Scientist: The target is a copper amine oxidase-like N-terminal domain-containing protein from Caldisericota: MPVNFIPKTKIVLQVGNSVALVNDKTVKLDASPKIVKDRTLVPLRFIAEAFGADVQWNSVFKLVIIKLQDKEIILQIGTSYASVGDKKYILDTAPIIDKGYTMVPIRFIAEALNSSVEWDSTTKTVTIVYPK

The starting design is an 83-residue minibinder: ESIETKADKIRKLLLEIKEKEDGKKYVIKHSVFTDKDGNPVFEFRFRGKNGTIYAMFIEAKNEEELKELIKTLEEAVKEINEQ

Folding the sequences together gives this model.
Amino acid sequence: MPVNFIPKTKIVLQVGNSVALVNDKTVKLDASPKIVKDRTLVPLRFIAEAFGADVQWNSVFKLVIIKLQDKEIILQIGTSYASVGDKKYILDTAPIIDKGYTMVPIRFIAEALNSSVEWDSTTKTVTIVYPK
Amino acid sequence: ESIETKADKIRKLLLEIKEKEDGKKYVIKHSVFTDKDGNPVFEFRFRGKNGTIYAMFIEAKNEEELKELIKTLEEAVKEINEQ
């Protein structure tokens, strides 16, 4: 029953570090977080799949489609536009592709994936907890 | 980007849908929102039989261009539904 009991998942990422923590267990990243234009960008697919989402790519239209619980998220590479269910979202910074992986601002993660996100500028660490 | 280029993108998406999907009638949903600079953004989508999503976001220069893009989508949908 997804409405009543979704166990929390905690992800810890660090800028420039290819090792992440998912519920305190180490996992290797193919694309590590990075800072671009004063925004912290994180790998979208890794985070979404760690939260149990289905992630699909449409190469013709450059779409990333995420299905998480009852939400459908659509992001088009080359624009700053996304939809989260029936709501429209405009990203602070357009997504980038790093090593074949879509990188998005951490604010988008909080909004689109119903997550809490904390940034520690001293350690350059992102902590993400789903559900919020 | 010219309206002709934007219209061509719409037509190409619908042709892709017709080529890849075996529908008797295609129902394409669309919506409009405003970006942070006040420009209309035209978005439409179609869900295929295996969960495939076809979608596009197009920024319009003004309301007149937006209306033309919506009309283009509606005409293109009518055409693929007529074969």

How does it sit?

Colleague: Three binder strands lie against a largely strand-built target surface, covering I65, I74 and Y81 and making polar contacts with E72, Q76, S83 and K88. The binder's first helix reaches the target's loop residue F61. Every structure and binding effect here is a prediction, not a measurement.

Scientist: In the binder's first strand, S31 hydrogen-bonds to target K88, and F33 rests against target Y81, K88 and I90. Do S31→W and F33→Y improve binding?

Colleague: No, predicted binding is worse, with no reliable docked arrangement. The larger side chains may crowd this patch, but their effects can't be separated.

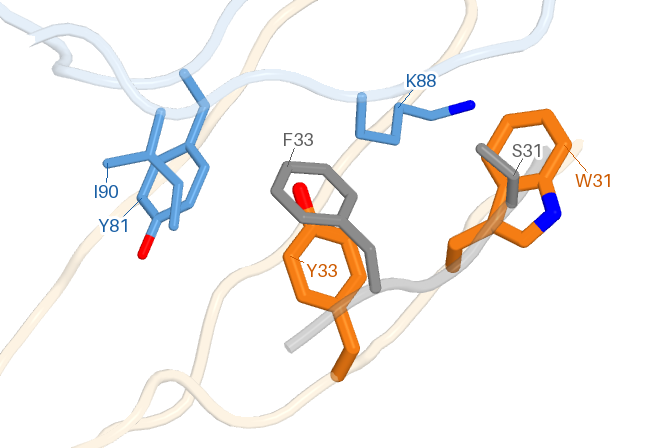
Binder S31→W and F33→Y near target Y81, K88 and I90, with old side chains gray, new ones orange and target residues blue. These views use one predicted model apiece and draw its polar contacts as dashes; a bond that most other predictions lack is treated as absent in the text.

Scientist: Second-strand R47 forms a salt bridge with target E72, near the like-charged K67. True or false: R47→K would outperform the parent, our best design so far.

Colleague: False, they tie in the prediction. Lysine only grazes E72, but keeping the positive charge may be enough.

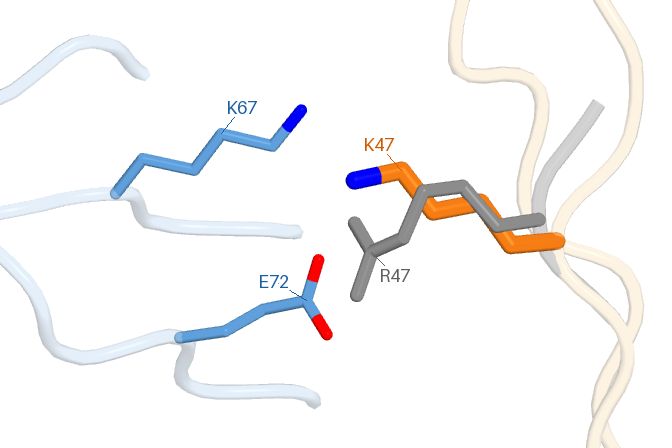
Binder R47→K beside target K67 and E72.

Scientist: Take F33→M on the Y81 patch, plus A55→F, where the third-strand alanine touches target I74. Should I expect binding to change?

Colleague: Yes, for the worse, and the modelled placement becomes uncertain. Losing one ring or squeezing in another could be responsible.

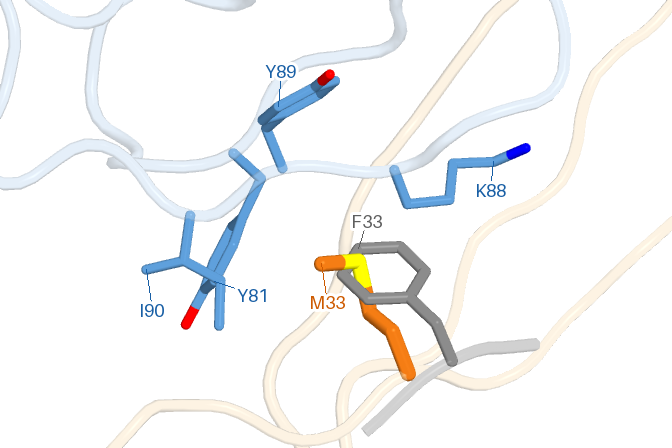
Binder F33→M beside target Y81, K88, Y89 and I90.

Scientist: Third-strand F57 lies against target Q76, Y81 and A82, with a backbone hydrogen bond to Q76. State whether F57→L, together with R47→K opposite target E72, is favourable.

Colleague: Unfavourable in the model, with no dependable binding geometry. Since R47→K alone looks neutral, suspicion falls on leucine, which covers less surface than phenylalanine.

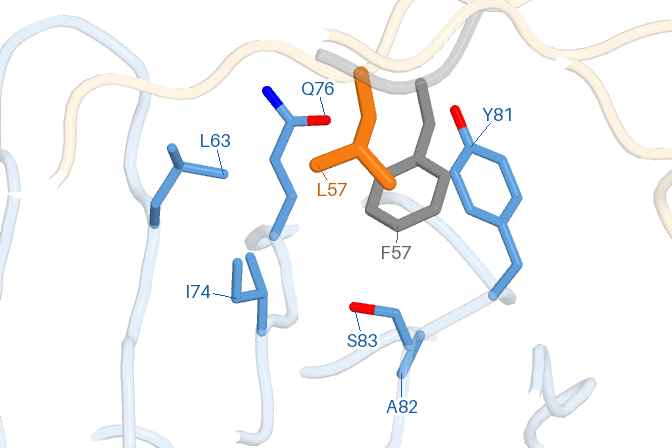
Binder F57→L among target L63, I74, Q76, Y81, A82 and S83.

Scientist: Second-strand R45 pairs with target E72, touches I74 and hydrogen-bonds to S83. Does R45→P make a better binder?

Colleague: No, a worse one by prediction, and its placement is unclear. Proline can't supply those polar contacts and probably distorts the strand.

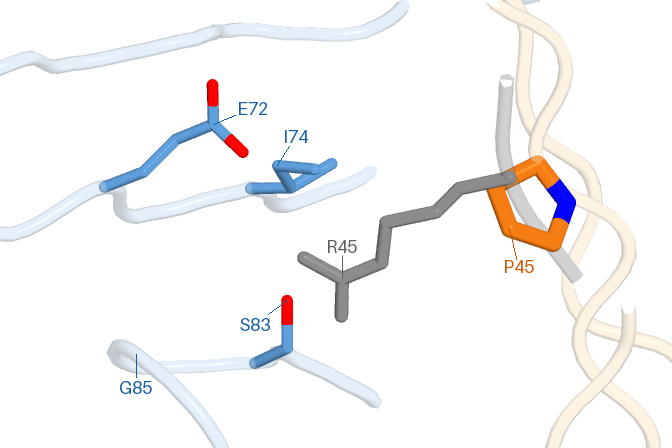
Binder R45→P near target E72, I74, S83 and G85.

Scientist: True or false: F33→V alone, at the contact with target Y81, K88 and I90, would beat the parent.

Colleague: False, it is expected to underperform, and no convincing complex emerges. Valine suits strands but probably can't replace the ring's broad contact.

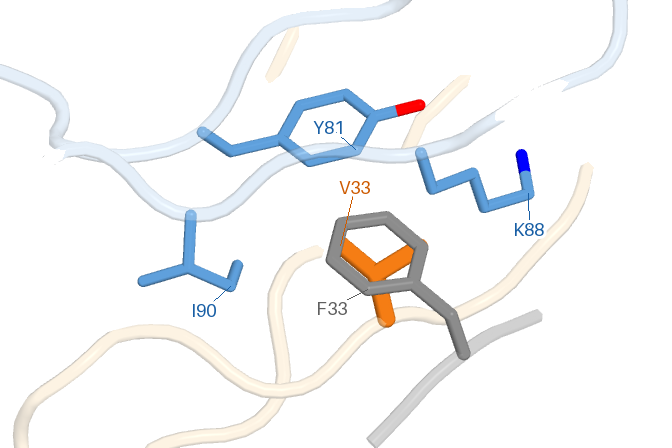
Binder F33→V facing target Y81, K88 and I90.

Scientist: Helix residue E16 brushes target V60 and F61. Would E16→S, with F33→M on the Y81 patch, leave binding intact?

Colleague: Predicted binding worsens, and the docking is unreliable. The lost ring is again a plausible cause, though serine may also destabilize the helix.

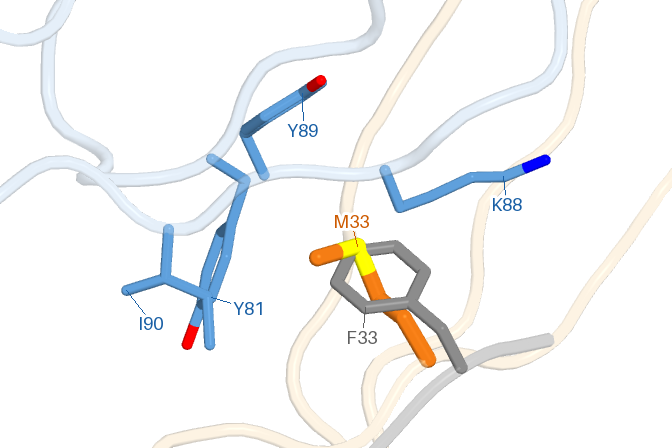
Binder F33→M with target Y81, K88, Y89 and I90.

Scientist: Third-strand I53 contacts target I65, E72 and I74. Is I53→M favourable alongside F57→L, next to target Q76 and Y81?

Colleague: It is computed to be unfavourable, without a trustworthy fit. Both candidates containing L57 lose, so methionine's own effect stays unknown.

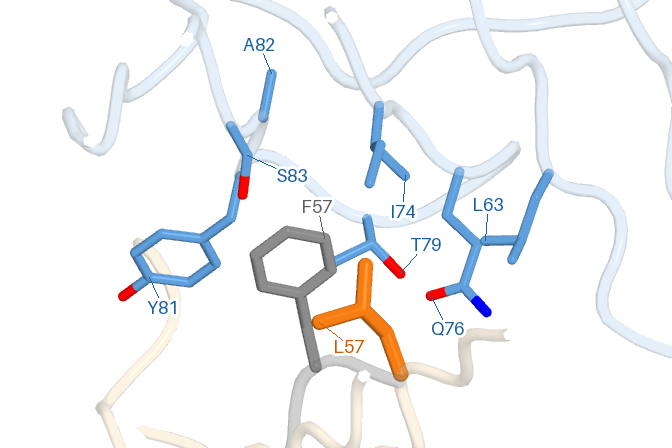
Binder F57→L near target L63, I74, Q76, T79, Y81, A82 and S83.

Scientist: Helix residue K20 has no lasting target contact. Does K20→L, with I53→V over target I65 and I74, improve the binder?

Colleague: Yes, in the prediction, and this becomes the parent. V53 keeps both isoleucine contacts and gains a backbone hydrogen bond to target N58, while L20 skims V60. Binder I17 and Y54 now meet target F61, though binder E59 loses its hydrogen bond to Y81. The pair may let the binder settle closer to the F61 loop.

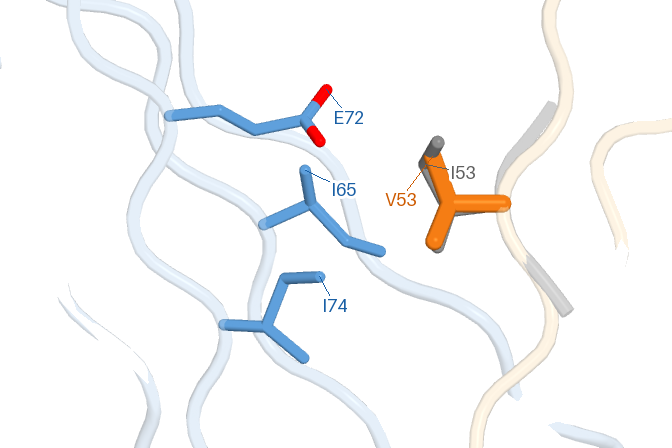
Binder I53→V against target I65, E72 and I74.

Scientist: E16 now only grazes target V60, and second-strand F42 makes no consistent contact. True or false: E16→I with F42→L would outperform the parent.

Colleague: True, as modelled, so both carry forward. I16 nestles against V60, plausibly a better partner for it than a charged glutamate. Binder A55 gains a backbone hydrogen bond to target Q76, and E59 regains Y81. L42 stays off the interface, and its share is unknown.

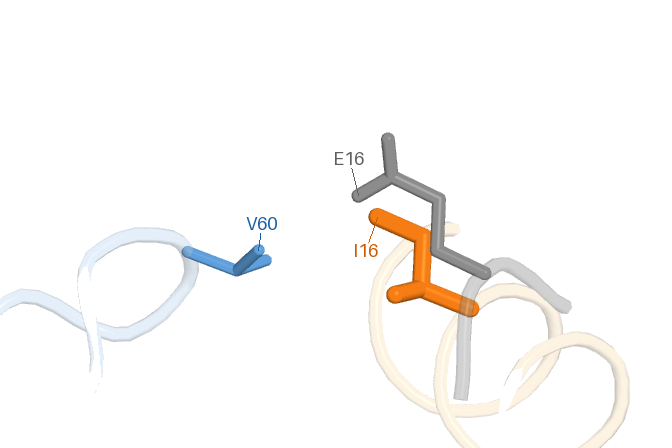
Binder E16→I beside target V60.

Scientist: R45 now hydrogen-bonds to target S83 near the positive K88, and F57 still covers Q76, Y81 and A82. What should I expect from R45→Q with F57→N?

Colleague: A large predicted loss, with no credible docking. Removing both a charge and a broad hydrophobic face may leave too little to hold the sheet in place.

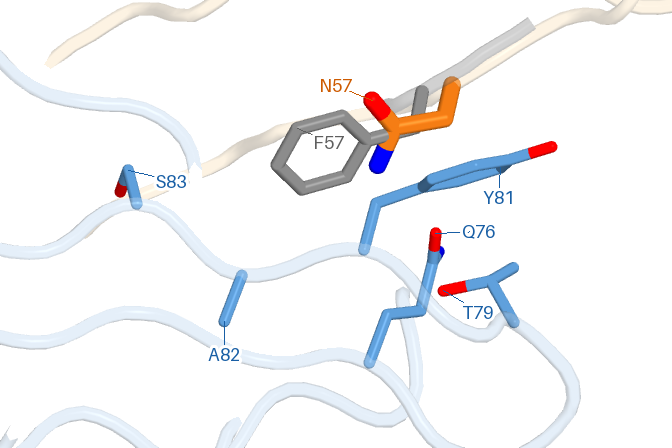
Binder F57→N near target Q76, T79, Y81, A82 and S83.

Scientist: At those same contacts, state whether R45→K with F57→W is favourable.

Colleague: Favourable by prediction, giving a new parent. K45 keeps the hydrogen bond to target S83. W57 lacks the backbone bond to Q76 but spreads over I74, Q76, Y81 and A82, and binder E43 now meets target K88. The larger ring may fill the site better, although lysine could contribute too.

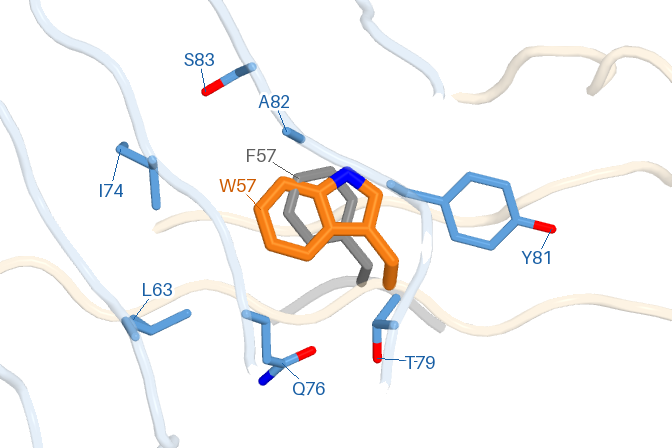
Binder F57→W among target L63, I74, Q76, T79, Y81, A82 and S83.

Scientist: Helix residue L13 leans on target F61. Does L13→F make a better binder?

Colleague: Yes, the model says so, and it joins the parent. F13 keeps that contact, probably benefiting from ring-to-ring packing. Binder I16 shifts from V60 to F61, I17 loses F61, and K45 sits near target K88.

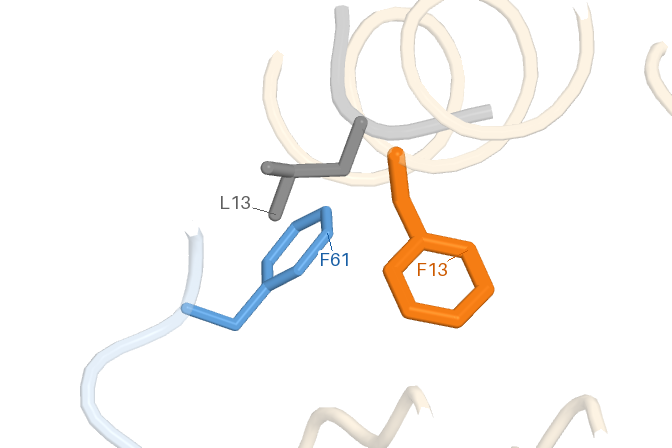
Binder L13→F against target F61.

Scientist: Helix residue D8 has no regular target partner, while third-strand E59 hydrogen-bonds to target Y81. True or false: D8→N with E59→R would beat the parent.

Colleague: False, a predicted tie, so the parent stands. N8 remains uninvolved and R59 also bonds to Y81, suggesting that this hydroxyl accommodates either charge.

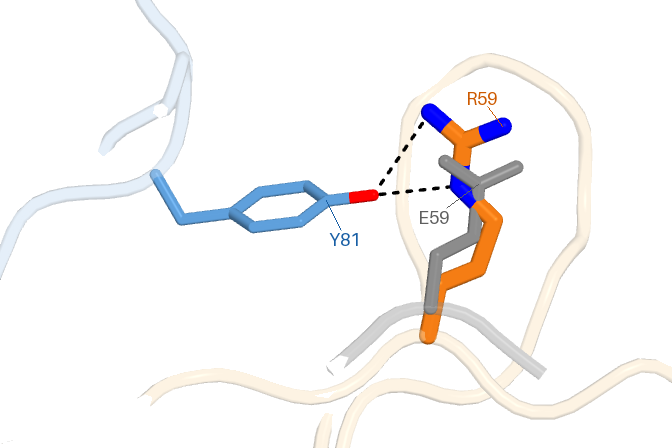
Binder E59→R beside target Y81.

Scientist: F33 now lies on target Y81 and K88, and its neighbour T34 just reaches I90. Should I expect F33→H with T34→Q to change binding?

Colleague: For the worse, as computed. Both keep their partners, and E59 packs closer to Y81, but binder D35 loses its hydrogen bond to Y81 and E43 its packing against K88. The more polar ring may support this patch less well, though Q34 isn't cleared.

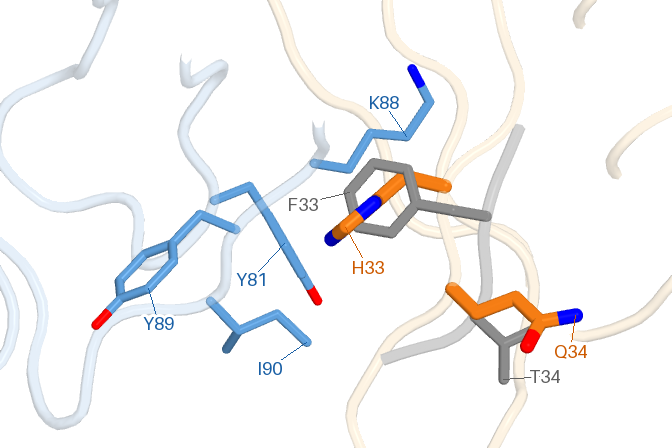
Binder F33→H and T34→Q near target Y81, K88, Y89 and I90.

Scientist: R47 still pairs with target E72, and third-strand Y54 touches F61. Are R47→V and Y54→K favourable?

Colleague: Strongly unfavourable in the prediction, leaving no well-defined complex. A salt bridge and an aromatic contact go together, and either might matter.

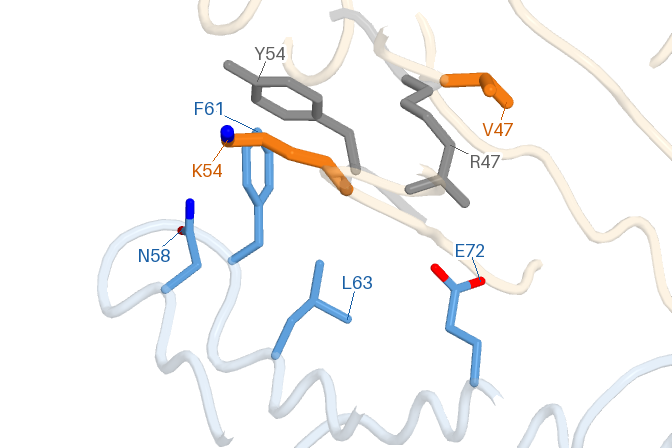
Binder R47→V and Y54→K near target N58, F61, L63 and E72.

Scientist: Which design comes out best?

Colleague: The one carrying L13→F, E16→I, K20→L, F42→L, R45→K, I53→V and F57→W. Its interface is confidently modelled, and it is predicted to bind far better than the start: ESIETKADKIRKFLLIIKELEDGKKYVIKHSVFTDKDGNPVLEFKFRGKNGTVYAMWIEAKNEEELKELIKTLEEAVKEINEQ

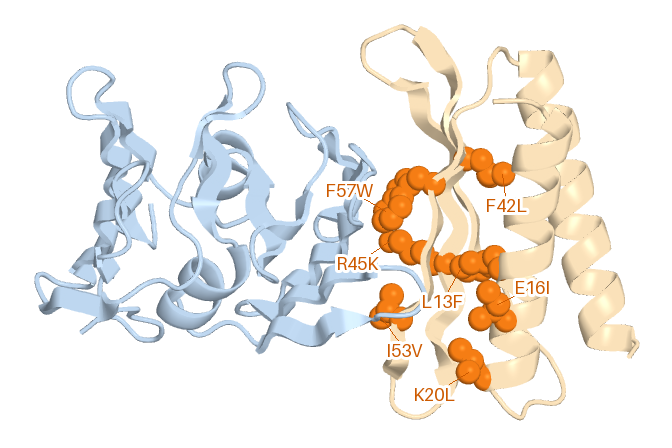
The final complex, with the target pale blue, the binder pale orange and side chains that differ from the start as orange spheres.

Scientist: So what does this target want?

Colleague: The predictions favour hydrophobic cover in neighbouring patches. Target F61 takes binder F13, I16, Y54 and M56. Target I65 and I74 suit a compact valine at 53. The surface around target Y81 favours phenylalanine at 33 and a large aromatic at 57, tryptophan in the best design.

Around these, they favour positive side chains at binder 45 and 47, facing target S83 and E72, and a hydrogen-bonding one at 59. Binder D35 bonds to target Y81, while S31 and E43 engage K88. They argue against proline at 45 and valine at 33 and, from paired replacements only, against other changes at 33, shrinking 57, or giving up the charge at 47 along with the ring at 54.